# Mutating a minibinder against a DUF2487 protein

The target, a DUF2487 domain-containing protein from Bacillaceae: MKYQTADMEMFERSREYIDTVIIPLNAITFEKGVSQAVASYEYLSLLTYELERELKGRIFLAHPVPYSKESGQESKKALLNHWRTFYSEAGFTYIRFLTTDNKWITVSDQEQILWFPSIQTDKMPREAIKQVLDDHTDQIKELLQDAWKTD

The starting 70-residue minibinder: SDEYAELREHRDELVERFAEKFPRLSREETEEIVDRILDGESILAIAERFGVSPNFLNYVWGRAKKAIRQ

Folding the sequences together gives this model.
Amino acid sequence: MKYQTADMEMFERSREYIDTVIIPLNAITFEKGVSQAVASYEYLSLLTYELERELKGRIFLAHPVPYSKESGQESKKALLNHWRTFYSEAGFTYIRFLTTDNKWITVSDQEQILWFPSIQTDKMPREAIKQVLDDHTDQIKELLQDAWKTD
Amino acid sequence: SDEYAELREHRDELVERFAEKFPRLSREETEEIVDRILDGESILAIAERFGVSPNFLNYVWGRAKKAIRQ
Repeated sequence: MKYQTADMEMFERSREYIDTVIIPLNAITFEKGVSQAVASYEYLSLLTYELERELKGRIFLAHPVPYSKESGQESKKALLNHWRTFYSEAGFTYIRFLTTDNKWITVSDQEQILWFPSIQTDKMPREAIKQVLDDHTDQIKELLQDAWKTD
Repeated sequence: SDEYAELREHRDELVERFAEKFPRLSREETEEIVDRILDGESILAIAERFGVSPNFLNYVWGRAKKAIRQ
């Protein structure tokens, strides 16, 4: 399920089966690295859309959480705790933040924040992009399936 | 460290398990990852060096340890 009106009727009927939320963390800047931040956003969008397509029956792809690229560790911790609590109270059992920004790795434990490297899709053949995307999707899917097996 | 002494005897099996889970890494990169883990380097530092998810690297390592110690 995605954060889109087209999905809302099925989401409401399937609510009890959709226990997992994937929350993209999107850096925004107008200082240095603007193009790199935009490219990372575009890759994260590709990755999350492909992941949702493969796991449609159990995952909800949340509206992205924007943050300032320049924000410090305490700001990141506060943001993480706010949205984790929000989605937990909304009834999601499995809450995972997805990022390409390595500054998140030290903010929380590894289970809450999944980090993957961004790629420059404008510099790569389409087949190479698909291979990287499939690899990262398969890795996230395996991590989620392992977490779900404890039930 | 000495806690990994038994696991070092299974280095080649570890390399094969990691190669299966990281198909886009070279054989040499996969061997280096395994050797660095067995030498006690942190998963996070290794993942950053080789551009892989630390979450998935740790998961693969945990699964491989269980499989060998059974």

The site combined an exposed strand with neighbouring helices. Binder S53 hydrogen-bonded to the backbone of target W115, and binder N55 to that of target Q110, I113 and W115. On one side, binder L44 and P54 rested on target I105 and W115, respectively. On the other, binder F56 and Y59 covered a helical patch formed by target Q139, E142, L143 and D146, with binder K21 and R24 adding flanking contacts.

All structures and mutational effects described here were computed, not measured. Below, residues belong to the binder unless marked as the target's.

1. G51V+N55Y made the binder's predicted binding far worse. Y55 lay along the strand but kept only the hydrogen bond to target I113, and S53 lost its backbone bond too. A new bond from the V51 backbone to target H136 and extra packing elsewhere apparently could not compensate.

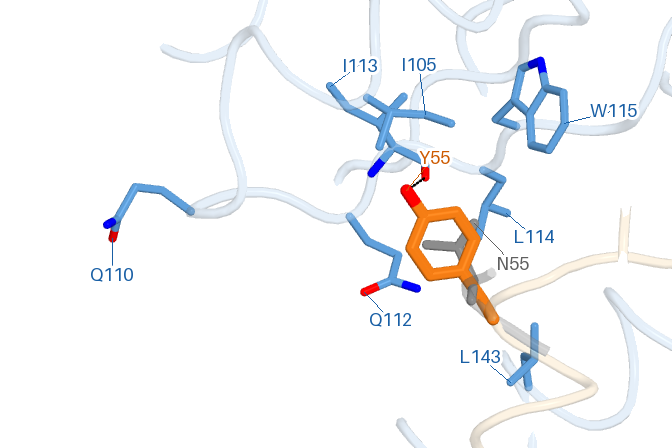
N55Y beside target I113, L114 and W115, with the old side chain gray, the new one orange and target residues blue. Dashes in these pictures mark polar contacts in a single prediction; a bond that most other predictions lack is treated as absent in the text.

2. All told, the A45E+P54G+F56V mutant was predicted to bind far more weakly, and it could not be placed reliably on the target. A45 had made no steady contact, so the likelier causes were losing the proline against target W115 and the aromatic ring against target Q139, E142 and L143.

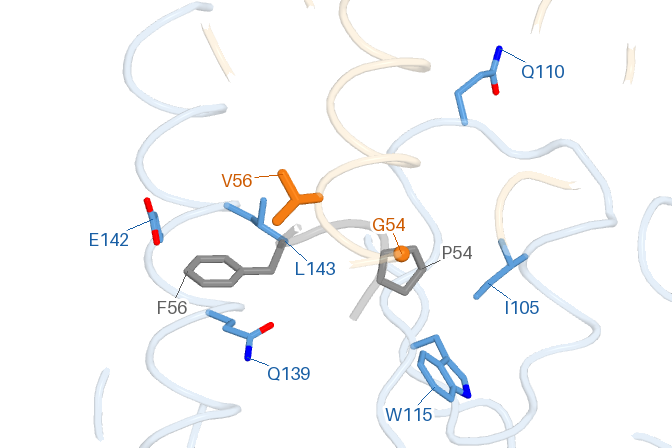
F56V and P54G with target W115, Q139, E142 and L143.

3. The binder bearing F56T+Y59I fell far short of the working design in the prediction, with no dependable binding mode. Both rings over the helical patch had become smaller, β-branched residues, which offer less surface and probably could not cover it.

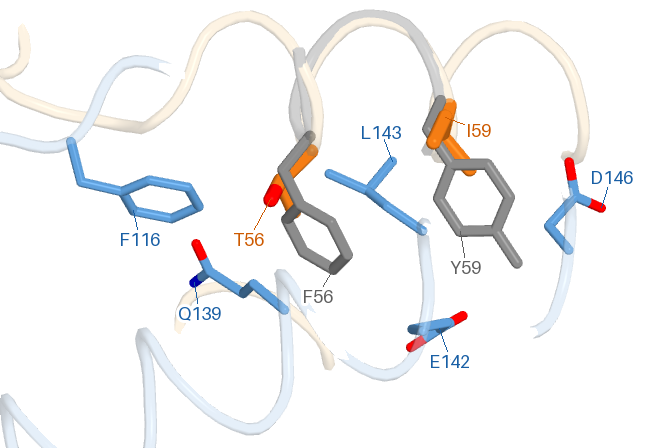
Y59I and F56T, laid onto the earlier design's pose, near target Q139, E142, L143 and D146.

4. L44F+G51N+F56L rendered the binder, as modelled, much less potent. Its placement was uncertain, leaving no new contacts to interpret. Leucine kept position 56 hydrophobic but may have lacked the necessary shape, though extra bulk at 44, beside target I105, could also have hurt.

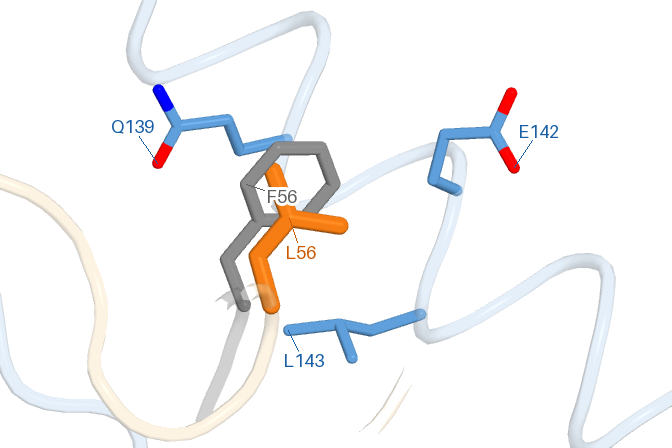
F56L with target Q139, E142 and L143.

5. S53N+F56L was likely a large setback, and the binder docked differently. S53 had bonded to the backbone of target W115 and leaned on target F116, whereas N53 bonded to target Q139. L56 only grazed target L143, so contacts with both strand and helix had suffered.

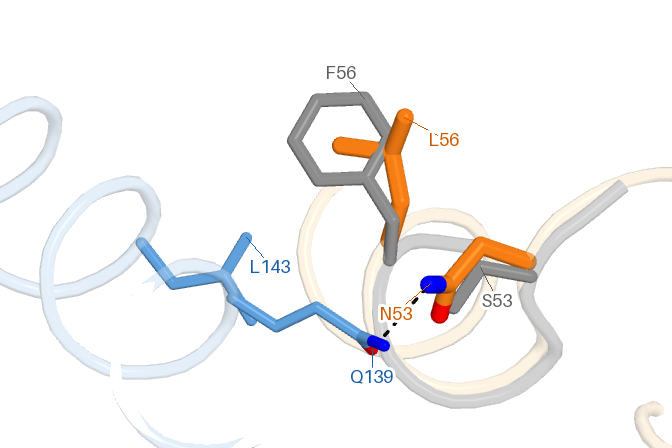
S53N and F56L near target Q139 and L143, with the old binder laid onto the new pose.

6. Of the working design and the K21G+F22N+R24Q mutant, the better predicted binder was the working design, by far. No convincing complex emerged for the mutant. It gave up the K21 salt bridge to target E142 and the arginine lying along target Q131, V132 and D135, which suggested that this flank mattered too.

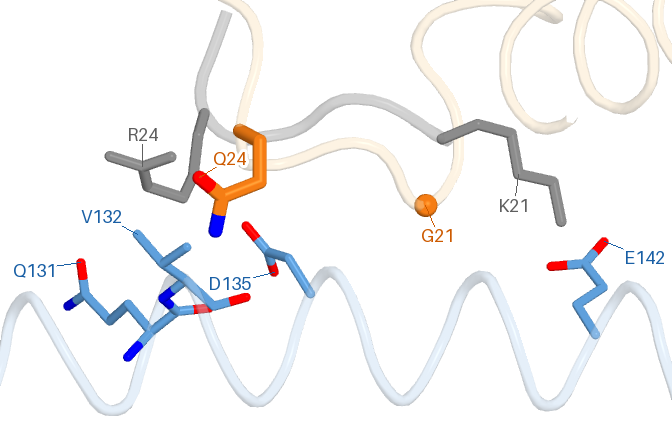
R24Q and K21G, laid onto the earlier design's pose, near target Q131, V132, D135 and E142.

7. L44V+G62R improved predicted binding. Valine preserved the contact with target I105, while R62 just reached target D146 from a previously unengaged position. Arginine suits a helix better than glycine and complements an acidic surface, but neither mutation was tested alone. Both entered the working design.

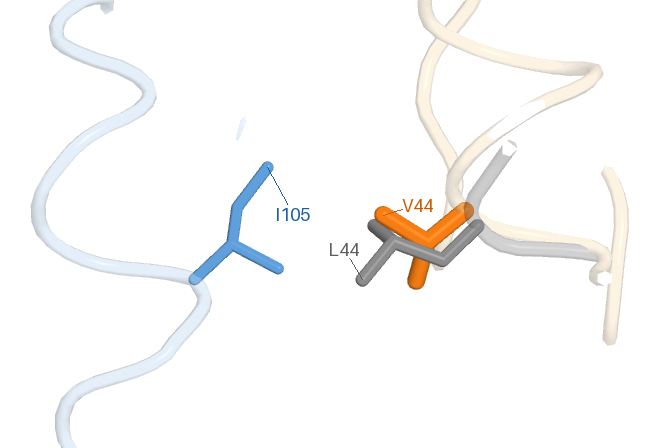
L44V beside target I105.

8. Overall, the R24L+V52I+N55Q mutant was expected to bind more strongly. The longer amide of Q55 retained the backbone bonds to target I113 and W115 and added packing against the former. L24 stayed on target V132 and D135 without the arginine's salt bridge or hydrogen bond, and I52 remained marginal. The closer fit at 55 may have helped; all three were carried forward.

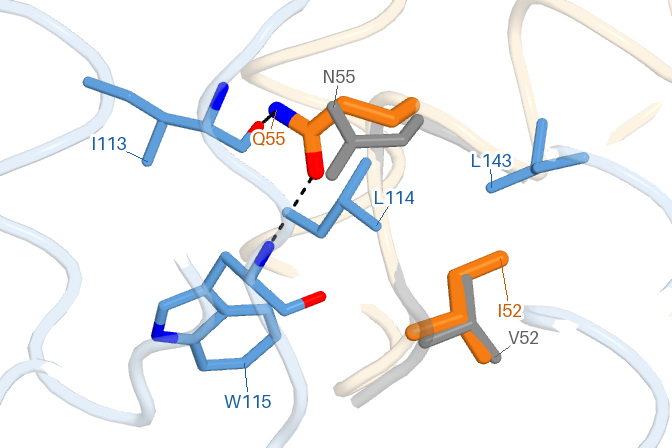
N55Q and V52I with target I113, L114 and W115.

9. The binder carrying I52L+P54L+F56W greatly underperformed the working design in the calculation. L54 kept the proline's contact with target I105 but lost target W115, while L52 stayed peripheral. W56 met the same residues as phenylalanine had, so the contacts hardly explained so large a drop.

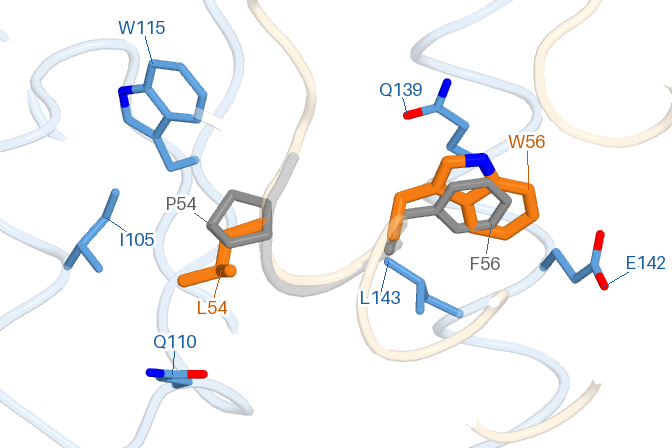
F56W and P54L with target I105, W115, Q139 and L143.

10. S53K+F56L+N58H was predicted to leave the binder far less potent, and yielded no trustworthy pose. N58 had no steady partner to lose. More plausibly, the long lysine could not reproduce serine's short bond to the strand, and the F56 ring was missed as well.

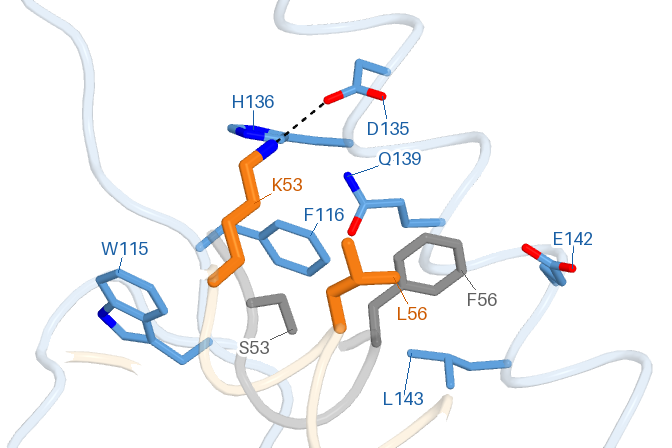
S53K and F56L with target W115, F116, Q139 and L143.

11. K21Y+I52L+R63Y was probably a major step backward. None of the new side chains held a steady contact, the binder shifted, and L24 came off target V132. Removing two positive charges near target E142, including the K21 salt bridge, offered a reasonable explanation.

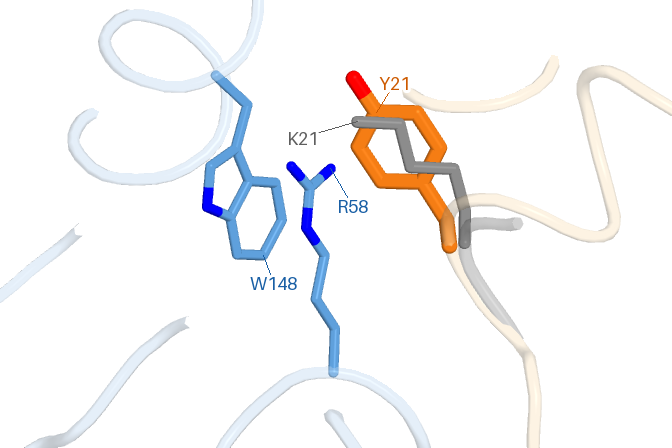
K21Y with target R58 and W148, the old binder laid onto the new pose.

12. Between the working design and E48S+P54T+F56K, the prediction strongly preferred the working design. The mutant's position could not be established. Lysine would have brought charge toward hydrophobic target L143, and threonine may have fitted target I105 and W115 less well than proline.

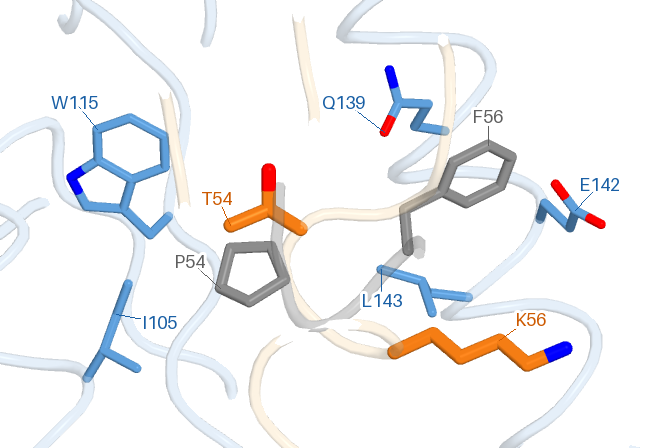
P54T and F56K with target I105, W115, E142 and L143.

13. L24A+P54A+Q55V made modelled binding much worse. V55 touched target L114 and L143, but its side chain could not replace glutamine's hydrogen bonds to the strand. A24 lost target V132 and A54 lost target I105. Together these losses seemed to outweigh a new bond between E48 and target N102.

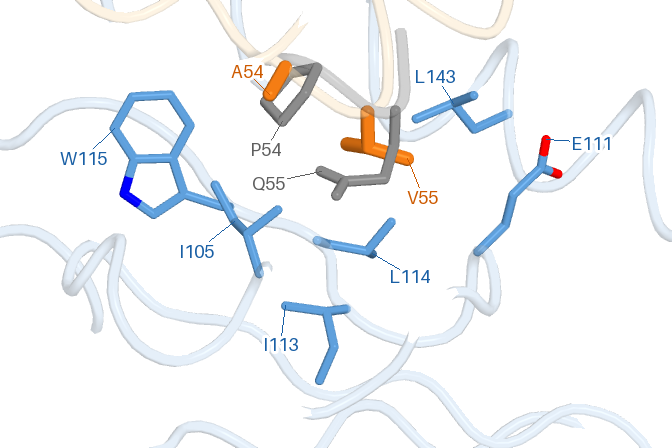
Q55V and P54A with target I105, I113, L114 and W115.

14. Taken together, S53W+Q55E+N58K gave far weaker predicted binding. W53 packed broadly, from target L114 and F116 across to the helix, and K58 bonded to target Q110. However, E55 turned toward target Q110 and E111, and neither 53 nor 55 still bonded to the strand backbone. Added bulk was apparently no substitute.

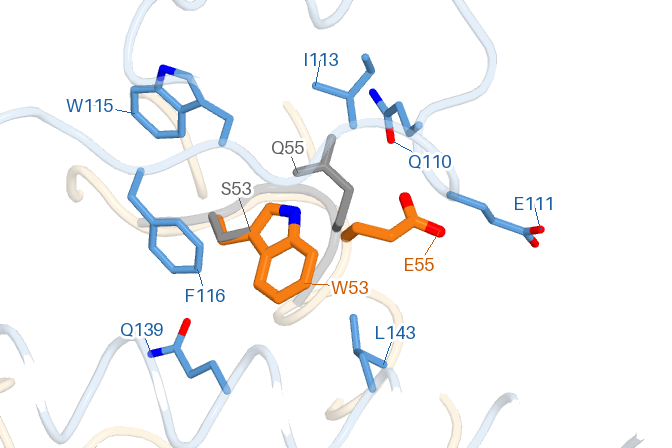
S53W and Q55E with target Q110, E111, W115 and F116.

15. The binder bearing G51N+P54G+Y59F trailed the working design in the prediction, though less severely than the preceding mutant. F59 preserved tyrosine's packing but lacked the hydroxyl for bonding to target E142. G54 lost the proline's contacts, and Q55 no longer packed against target I113. N51 settling on target P117 did not appear to offset this.

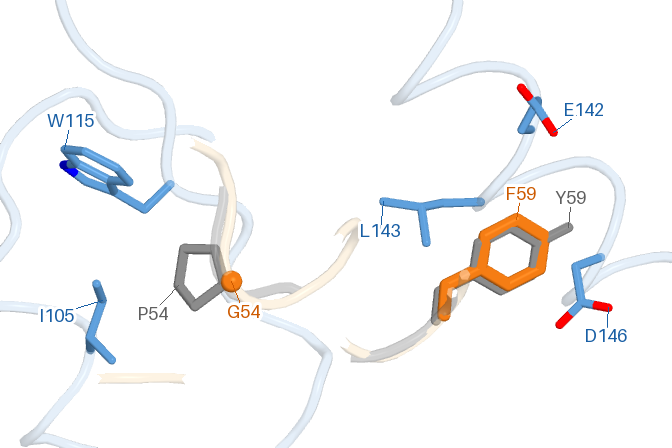
Y59F and P54G with target I105, W115, E142 and D146.

16. I52E+Y59Q+R62F was expected to make the binder much less potent. E52 put a negative charge near target D135, presumably repelling it. Q59 lost hold of target E142, and F62 found no steady partner. The drop came despite a new salt bridge from R63 to target D146.

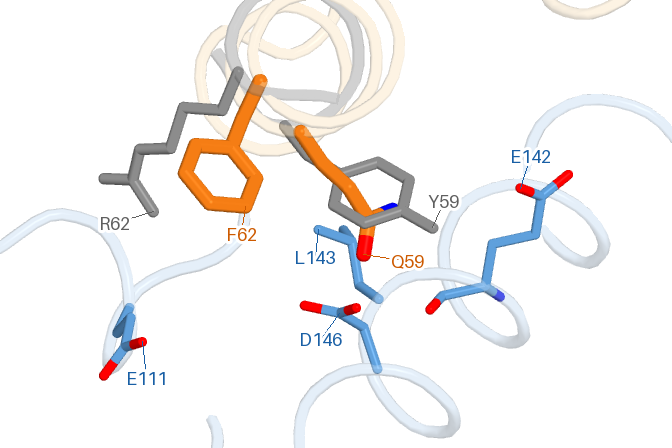
Y59Q and R62F with target E111, E142, L143 and D146.

17. E48L+Y59H+K65Q was likely an improvement. Where E48 had merely brushed target N102, leucine nestled against target N102, I105 and W115. H59 preserved both tyrosine's packing and its hydrogen bond to target E142, and position 65 stayed out of the interface. The new hydrophobic contact was the most plausible source of the gain, though it was not isolated. All three mutations were kept.

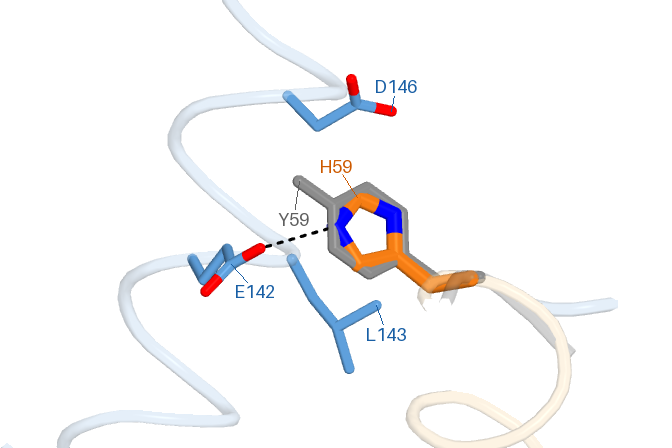
Y59H with target E142, L143 and D146.

18. Of V44M+I52Y+N58Y and the working design, the latter was predicted to bind far better. M44 still met target I105, Y52 reached target Q139, and Y58 made no lasting contact. Meanwhile L48 lost target N102 and I105, and S53 lost its backbone bond, suggesting that the larger residues had disturbed the fit nearby.

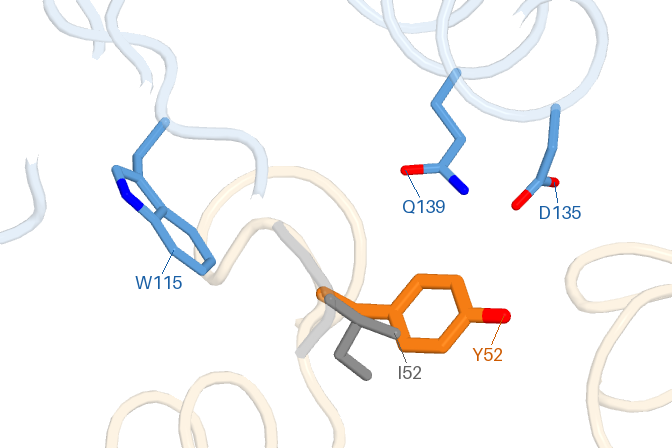
I52Y with target W115, D135 and Q139.

The best design was mutant 17, which carried R24L+V44 in place of the original R24 and L44, together with E48L+V52I+N55Q+Y59H+G62R+K65Q. It was predicted to bind far better than the start, with a confidently modelled interface.

Its sequence: SDEYAELREHRDELVERFAEKFPLLSREETEEIVDRILDGESIVAIALRFGISPQFLNHVWRRAQKAIRQ

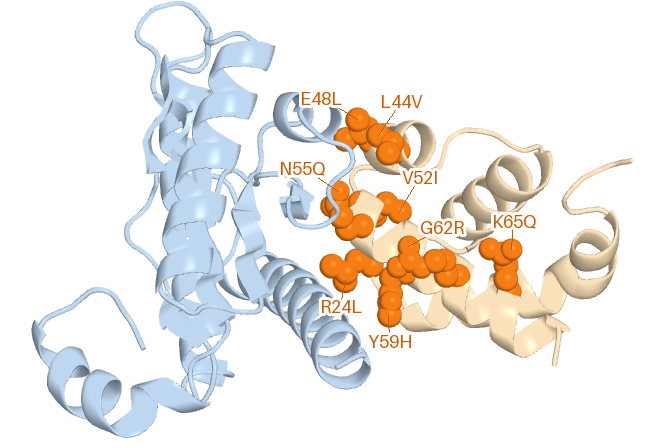
The final complex, with the target pale blue, the binder pale orange and side chains that differ from the start as orange spheres.

At the strand, the predictions favored a small serine at binder position 53 and an amide at 55, glutamine in the best design, bonding to the backbone of target I113 and W115. Beside these they favored compact hydrophobic residues, V44, L48 and P54, over target I105 and W115. The helical patch was best served by F56 and, at 59, a ring able to hydrogen-bond to target E142, either histidine or tyrosine. Around the rim, leucine sufficed at 24, while positive charges met the target's acids: in the final model K21 and R63 paired with target E142, and R62 with target E111.

The predictions disfavored trading the strand's hydrogen bonds for bulk, stripping positive charge from near target E142, and placing an acid at 52. Every mutant that replaced S53, P54 or F56 also fared worse, although each carried other mutations, so the preference at any single position remains an inference.